Scientist: The target is a PKD domain-containing protein from Actinomycetes, possibly a single domain of it: MPIHSDNGGRGLRHAHTNFFTPAEQITEVKTIAGVETLMRLTPVEFRWDFGDGTTRVTTTPGASAPKFNTKTATSHIYDETGRYEVTLTIVYIGETSDDGGRTWVLEPDTIQIESDPLQADIFRTVTRNVADDCVENPSAWGCGAPGEDSDPAG

The starting design is a 65-residue minibinder: MRARLKDGILTVVVFAEEMEEQVEKIFNIVREYGIDPRNIEGIADSYEDAFEFFNKLLEKLEEHR

Predicted structure:
């Protein structure tokens, strides 16, 4: 079961990074002692590990949030840059039917399935108003000629 | 373009109207000086502008690995 993120796991520190999973009910059919038995597994709990020491339990698999920096039930804010391994454990309940799905019997044990990990790559940013400051204050940081301020410090 | 390398951090002031040109210039600097993209700081008017810059830069770096 995969973990998705709207931007492939790329994010910025202090901004919301959204995670979600396509986990849905799984149905299969088996013949047991000559009886056709339907089996279904329903995801009921999602245990997230964001890889930075933070965990969260949700009852929703989440959903895509295409606008960057959107807070969701399954989004996370990283406080530092880095590469983080995001993992998810999904808890399923199981049910069986011997009558073609007319009635279902709840199985006593749950099943836990771990996801494939997703690597989150978190980059650094600072937001501030940067427009036109060089015209009014030519001595401000970085106010060289356009295209000439790429001087790495020695 | 406004950029500075200091204390191991490459700081870039991102302007949305110059995005493609900035990405190209910073890509060349990153490769020439061997800069880890995680040591780049994007200063922008919005998270969206900063994120677009990083995405474009990282895509270009992956193409030239």
């Amino acid at each position: 079961m995969p973990i998705h993120s709207d931007n492939g796991g790329r994010g910025l520190r202090h901004a919301h990074t959204n995670f979600f999973t396509p986990a849905e009910q799984i149905t299969e059919v088996k013949t047991i002692a000559g009886v056709e038995t339907l089996m279904r597994l329903t995801p009921v709990e999602f245990r997230w590990d964001f890889g930075d020491g933070t965990t969260r339990v949700t009852t929703t698999p989440g959903a895509s949030a295409p606008k960057f920096n959107t807070k969701t039930a399954t989004s996370h804010i990283y406080d530092e840059t880095g590469r983080y391994e995001v993992t998810l454990t999904i808890v399923y309940i199981g049910e069986t039917s011997d009558d073609g799905g007319r009635t279902w019997v709840l199985e006593p044990d749950t099943i836990q399935i771990e996801s494939d990990p997703l690597q989150a790559d978190i980059f650094r940013t600072v937001t501030r108003n940067v427009a036109d400051d060089c015209v009014e204050n030519p001595s401000a940081w970085g106010c060289g000629a356009p295209g000439e301020d790429s001087d790495p410090a020695g | 373009m406004r950029a500075r390398l200091k204390d191991g951090i490459l700081t870039v002031v991102v302007f949305a109207e110059e995005m493609e040109e900035q990405v190209e210039k910073i890509f060349n600097i990153v490769r020439e000086y061997g800069i880890d993209p995680r040591n780049i700081e994007g200063i922008a008017d919005s998270y969206e502008d900063a994120f677009e810059f990083f995405n474009k830069l990282l895509e270009k770096l992956e193409e030239h690995r």

What does the site look like?

Colleague: The binder's third strand pairs with the target's backbone at Arg124, Val126 and Arg128. Its second helix covers target Arg10, Leu12, Phe68 and Phe123, while its first two strands and a loop meet the region around target Val130 and Trp141. Every structure and binding verdict here comes from computation rather than experiment. Each variant builds on the best design so far, the incumbent, and replaces it only if predicted to bind better.

Scientist: Does the V13Q/E59D variant hold on to the target more tightly?

Colleague: Seemingly yes, by prediction, and it becomes the incumbent. On the binder's second helix, Glu59 only grazes target Arg10, whereas Asp59 forms a salt bridge with it. On the second strand, Gln13 keeps valine's contact with target Trp141 but loses Val130. The bridge plausibly outweighs that loss, though neither mutation is tested alone.

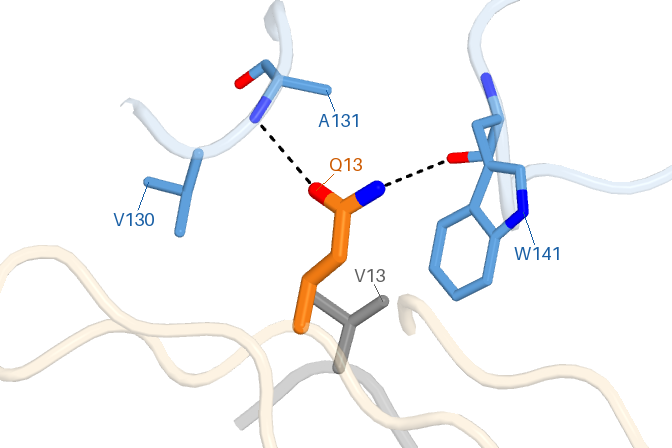
V13Q beside target Val130, Ala131 and Trp141, with the old side chain gray, the new one orange and target residues blue. Dashes in these pictures mark polar contacts in a single prediction; the discussion ignores those that don't recur across predictions.

Scientist: True or false: relative to the incumbent, E41D/G42Q would favor binding.

Colleague: False; it is predicted to disfavor binding. On the binder's third strand, Asp41 gains a salt bridge to target Arg124 but gives up glutamate's contact with Val126. Binder Gly42 hydrogen-bonds through its backbone to target Arg124, Thr125 and Val126; Gln42 keeps only Val126. A side chain here may disturb the strand pairing.

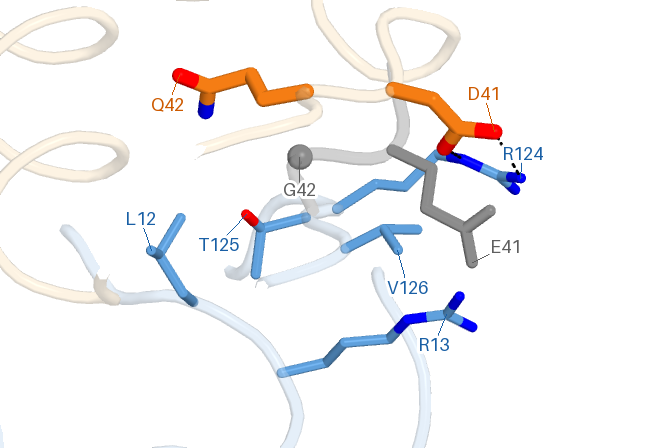
E41D/G42Q near target Arg124, Thr125 and Val126.

Scientist: Could Y47M cost the binder some of its grip?

Colleague: No, the modelled grip stays about as before, so the incumbent stands. On the binder's second helix, methionine keeps tyrosine's contacts with target His14 and Ala15 but trades Leu12, Thr125 and Thr127 for Phe68, which binder Glu48 now touches too. The gains and losses appear to cancel.

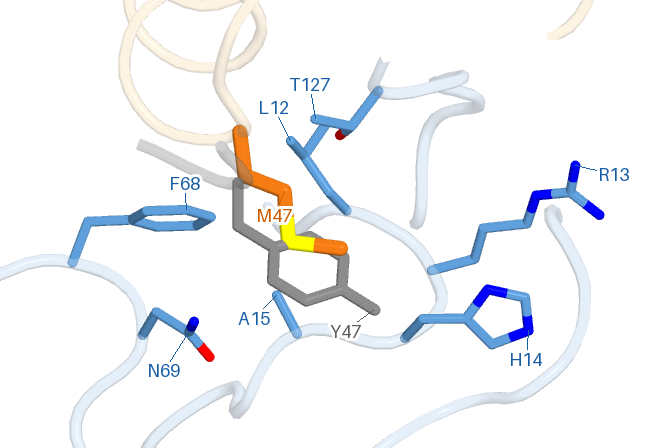
Y47M among target Leu12, His14, Ala15, Phe68 and Thr127.

Scientist: Can you tell me whether R4Y/F54M improves or worsens binding?

Colleague: It worsens predicted binding. Arg4, on the binder's first strand, lies against target Trp141, while tyrosine finds no lasting partner. On the second helix, Phe54 touches target Leu12 and Phe123, but methionine reaches only Phe123. Binder Gly42 also loses its backbone bond to target Arg124. Either mutation could be responsible.

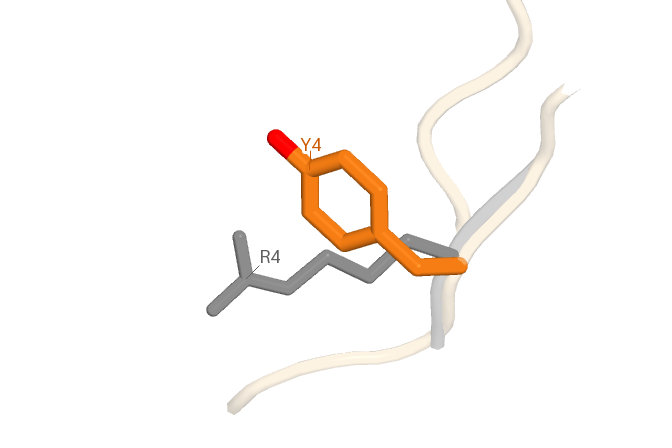
R4Y, with the old binder laid onto the new pose and no target residue near enough to draw.

Scientist: Does I40G give a tighter hold?

Colleague: Seemingly not; the predicted grip loosens greatly, and the binder cannot be placed reliably. Its Ile40 only brushes target Arg124, so direct contacts don't explain this. Flexible glycine may unsettle the third strand or remove support within the binder's fold.

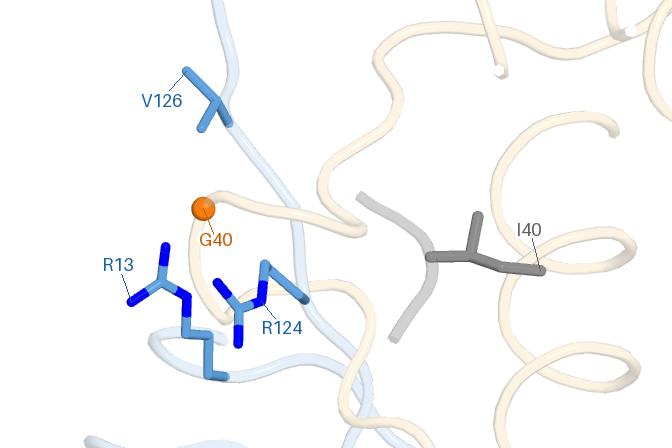
I40G laid onto the earlier design's pose, near target Arg13, Arg124 and Val126.

Scientist: True or false: F15N/A50L would favor binding.

Colleague: False; computed binding is far worse, with no dependable bound arrangement. In the incumbent, loop residue Phe15 rests on target Val130, and Ala50 on the second helix just reaches target Leu12 and Thr125. Asparagine sacrifices nonpolar surface and leucine may crowd a tight space, but their effects can't be separated here.

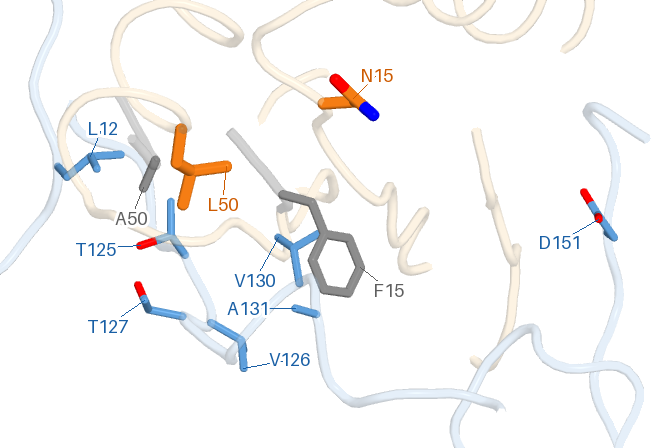
F15N/A50L with target Leu12, Thr125 and Val130.

Scientist: Could F54M alone cost the binder some grip?

Colleague: Yes, the predicted grip loosens. Methionine again keeps target Phe123 and loses Leu12, and binder Phe15 slips off target Val130. So this mutation is unfavorable even without R4Y, probably because a broad aromatic ring spans the hydrophobic patch better than a slender chain.

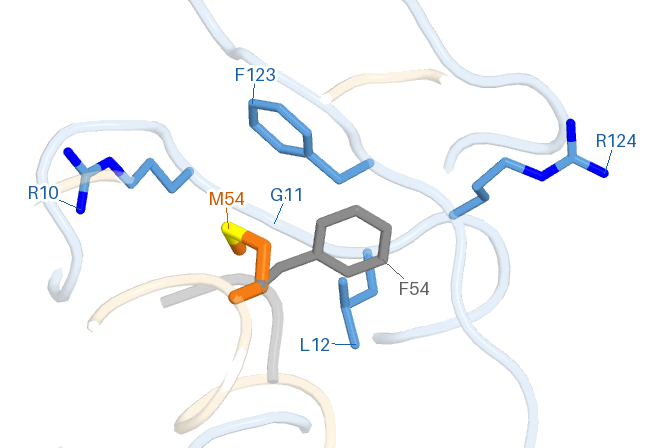
F54M beside target Leu12, Phe123 and Arg124.

Scientist: Does R2V/R38Q improve or worsen binding?

Colleague: It worsens it greatly in the prediction, leaving the binder's position uncertain. The incumbent's Arg2, on the first strand, hydrogen-bonds to the backbone of target Asp132 and touches the Gly142 loop. Its loop residue Arg38 lies against target Gly82, Arg83 and Phe123 and forms a salt bridge with Asp121. Shorter, uncharged replacements may weaken both attachments.

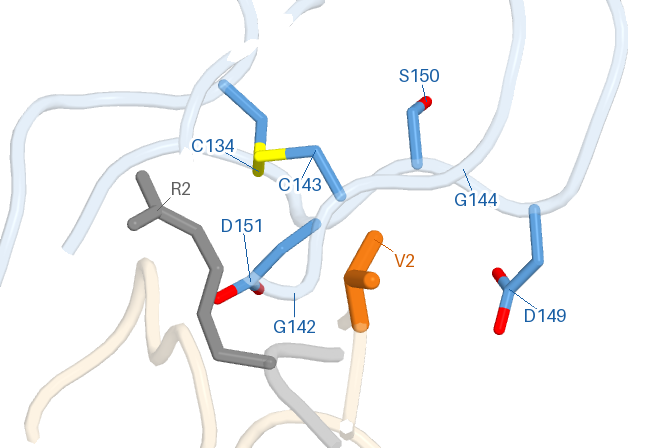
R2V laid onto the earlier design's pose, near target Cys134, Gly142 and Cys143.

Scientist: Does the E41K/L58E variant hold on more tightly?

Colleague: Seemingly not; its expected grip is far looser, and no convincing complex emerges. Binder Glu41 sits against target Arg124 and Val126, where lysine would bring positive charges together. Leu58, on the binder's second helix, covers target Arg10 and Phe123, where glutamate would put a charge against an aromatic surface. Either could be costly.

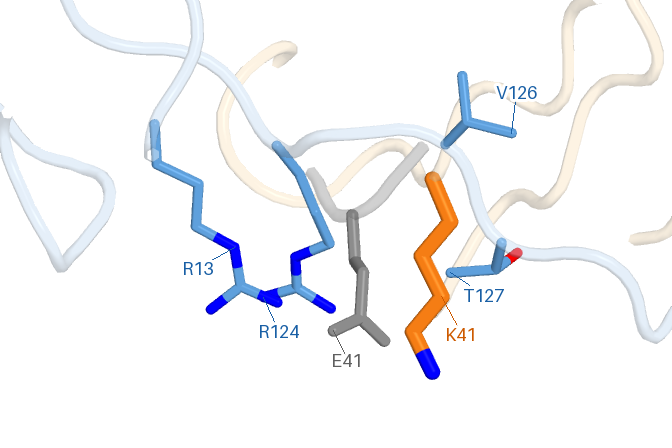
E41K near target Arg13, Arg124 and Val126.

Scientist: True or false: P37F/R38V would favor binding.

Colleague: False; it is predicted to disfavor binding strongly, with no trustworthy placement. Binder Pro37 scarcely meets target Phe123, but its rigidity may shape the loop. Valine also cannot reproduce binder Arg38's salt bridge to target Asp121. Which mutation matters more is unresolved.

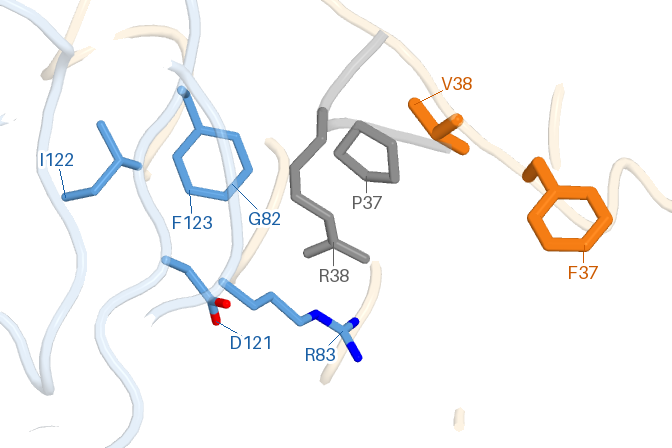
P37F/R38V laid onto the earlier design's pose, by target Arg83, Asp121 and Phe123.

Scientist: Could E41W/D45L cost the binder some of its hold?

Colleague: Yes, the modelled hold loosens. Binder Trp41 keeps target Arg124 but loses Val126. In the loop after the binder's third strand, Leu45 touches target Asn129 and Val130, but lacks aspartate's hydrogen bond to the Val130 backbone. Binder Arg4 also leaves target Trp141. The added nonpolar bulk apparently doesn't repay these losses.

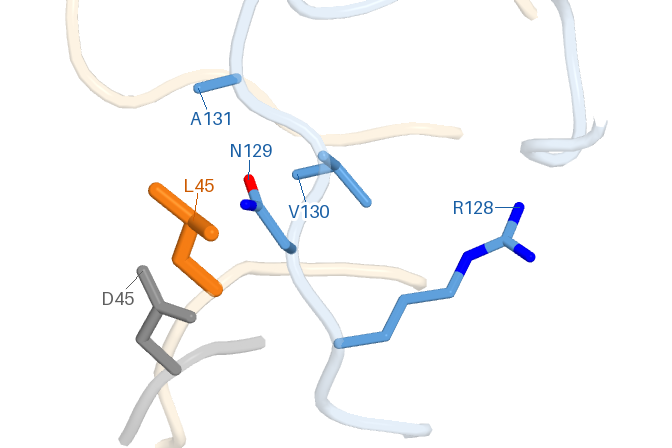
D45L beside target Arg128, Asn129 and Val130.

Scientist: Can you tell me whether F15G improves or worsens binding?

Colleague: It worsens predicted binding sharply, and the binder has no well-defined seat. Glycine removes the ring that covers target Val130 and probably loosens the binder's loop. This lone mutation suggests that losing Phe15 could also account for the F15N/A50L result.

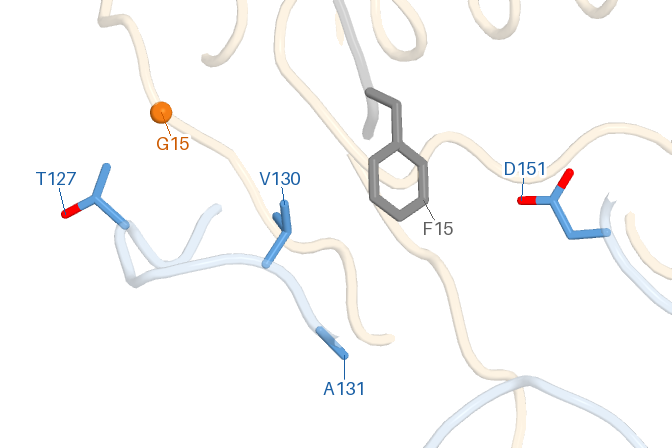
F15G laid onto the earlier design's pose, near target Thr127, Val130 and Ala131.

Scientist: Does Q13I/A50K tighten the hold?

Colleague: Seemingly not; the computed grip is much weaker, and the geometry too uncertain to read. Isoleucine looks chemically reasonable where binder Gln13 meets target Trp141. I suspect the lysine, long and charged where alanine sits close to target Leu12 and Thr125. Both variants enlarging binder Ala50 fare badly, though neither isolates it.

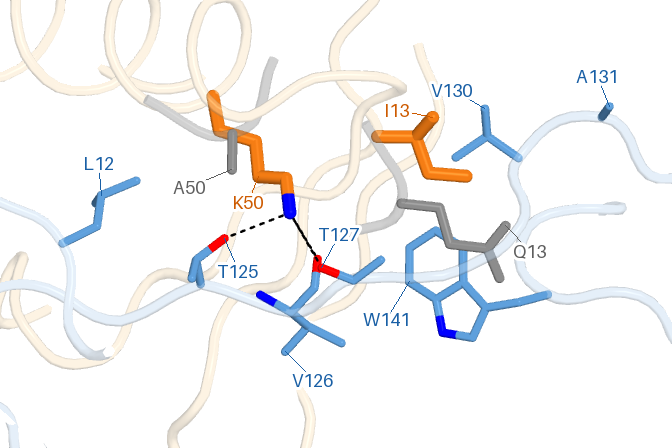
Q13I/A50K with target Leu12, Thr125, Val130 and Trp141.

Scientist: True or false: relative to the incumbent, F51W would favor binding.

Colleague: False; it is expected to disfavor binding. On the binder's second helix, either ring touches target Asn7, Arg10, Gly11, Leu12 and Phe68. The losses lie elsewhere: binder Phe15 and Asp45 both let go of target Val130, and binder Tyr47 leaves target His14. The larger ring may shift how the whole binder sits.

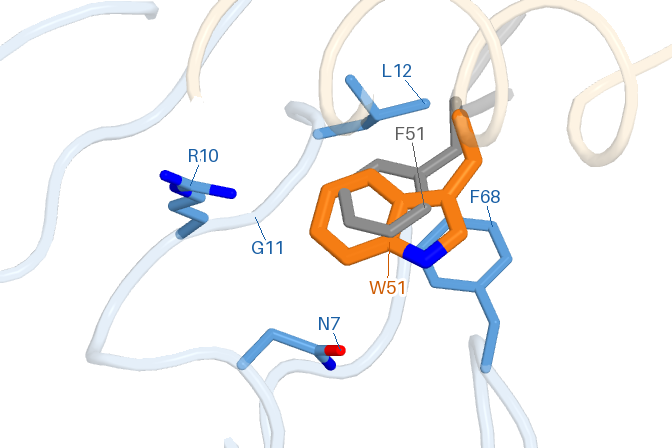
F51W among target Asn7, Arg10, Gly11, Leu12 and Phe68.

Scientist: Could Q13V/R38L cost the binder some grip?

Colleague: No, the predicted grip tightens greatly, and this becomes the incumbent. Restoring binder Val13 recovers target Val130 alongside Trp141. Binder Leu38 keeps arginine's contacts with target Gly82, Arg83 and Phe123, losing the salt bridge to Asp121 but also the like-charge encounter with Arg83. That target arginine now forms a salt bridge with binder Asp36. Relieved repulsion and better nonpolar fit may both contribute. Removing the charge is no guarantee, since the variants containing R38Q and R38V, each with another mutation, fare badly.

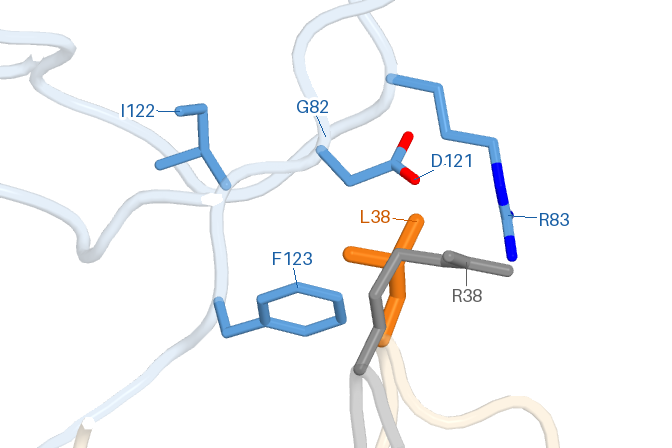
R38L beside target Gly82, Arg83, Asp121 and Phe123.

Scientist: Does E18F/L38E improve or worsen binding?

Colleague: It worsens modelled binding severely, and no credible complex forms. The binder's loop residue Glu18 has no stable target partner, so contacts say little about it. Glutamate at binder position 38 might seem to suit target Arg83, but it would also lie near acidic Asp121 and hydrophobic Phe123. That mismatch is a plausible, unproven cause.

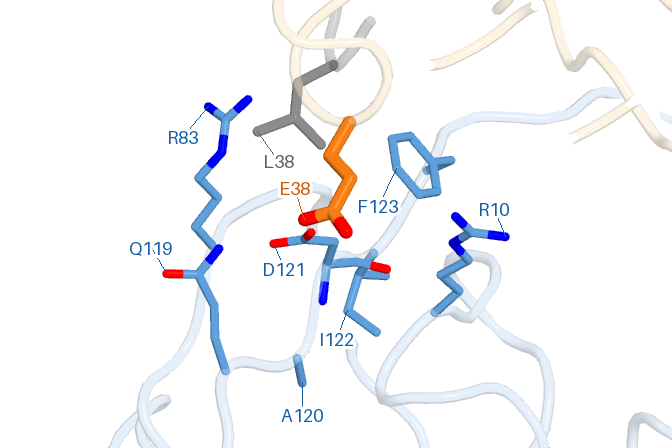
L38E laid onto the earlier design's pose, near target Arg83, Asp121 and Phe123.

Scientist: Does Y47M, made on this incumbent, hold on more tightly?

Colleague: Seemingly yes; predicted binding improves, and the mutation is carried forward. Here binder Tyr47 touches target Leu12, Thr125 and Thr127. Methionine gives up the threonines but keeps Leu12 and adds His14, Ala15 and Phe68, while binder Glu48 also reaches target Phe68. In the earlier, neutral comparison, methionine loses Leu12 and tyrosine already has His14 and Ala15. The value of this flexible side chain seems to depend on the rest of the binder.

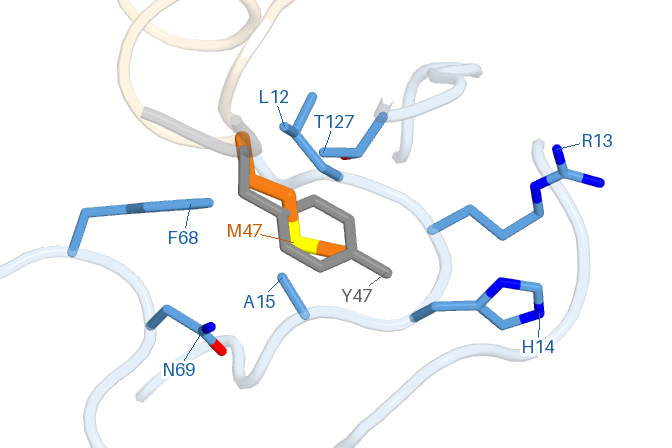
Y47M with target Leu12, His14, Ala15 and Phe68.

Scientist: True or false: L5R/D36N would favor binding.

Colleague: False; predicted binding is essentially unaffected, and the incumbent stays. On the binder's first strand, Arg5, like leucine, touches target Pro152 and hydrogen-bonds to its backbone. In the binder's loop, Asn36 loses aspartate's salt bridge to target Arg83. Either that bridge contributes little or the other mutation compensates.

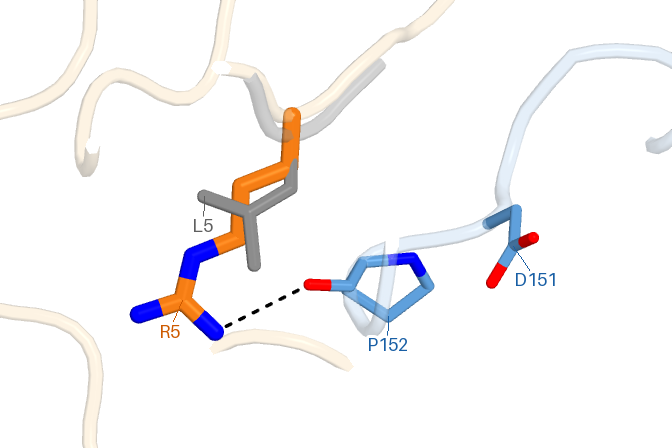
L5R beside target Asp151 and Pro152.

Scientist: Could R2K cost the binder some of its grip?

Colleague: No, the computed grip stays about as before, and the mutation isn't kept. Binder Arg2 now hydrogen-bonds to the backbone of target Gly142 and Gly144, whereas lysine rests against Gly142 and Asp149. Another long, positive side chain seems to serve without those particular bonds.

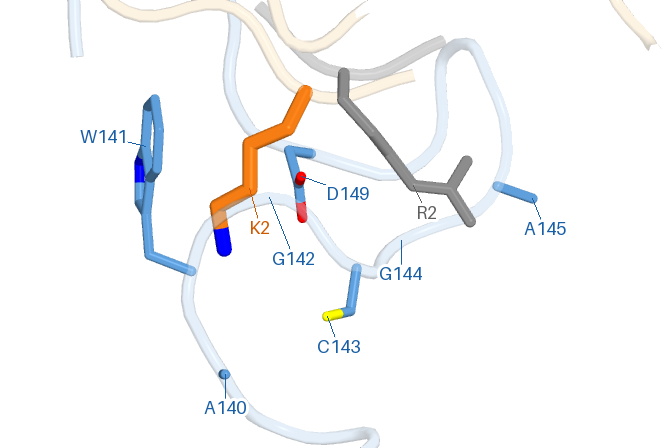
R2K near target Gly142, Gly144 and Asp149.

Scientist: Which design comes out best overall?

Colleague: The one carrying R38L/Y47M/E59D, with Val13 restored, which is predicted to bind far better than the start: MRARLKDGILTVVVFAEEMEEQVEKIFNIVREYGIDPLNIEGIADSMEDAFEFFNKLLDKLEEHR

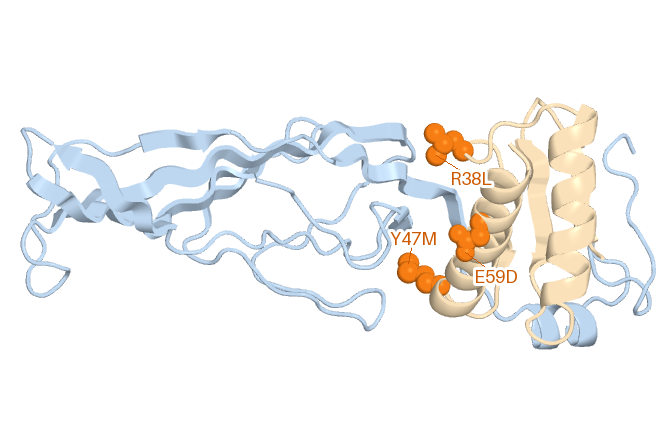
The whole final complex, with the target pale blue, the binder pale orange and side chains that differ from the start as orange spheres.

Scientist: What does this target want from a binder?

Colleague: The predictions favor a binder strand paired with target Arg124 to Arg128 through Gly42 and Ala44, with Ile40 retained. On the binder's helix, they favor phenylalanines at 51 and 54 over target Leu12, leucine at 58 against target Phe123, and acidic residues at 59 and 62 facing target Arg10. Methionine at binder position 47 matches or beats tyrosine, depending on context. Binder Val13, Phe15 and Asp45 engage target Val130, binder Arg4 meets target Trp141, and binder position 2 accepts arginine or lysine. Leucine appears best at binder position 38, although all the evidence there comes from paired mutations.

The clearest things to avoid in the binder are glycine at 15 or 40, tryptophan at 51 and methionine at 54. Less certainly, the predictions also discourage bulk at 42 or 50, a charge at 38 or 58, and replacing Glu41.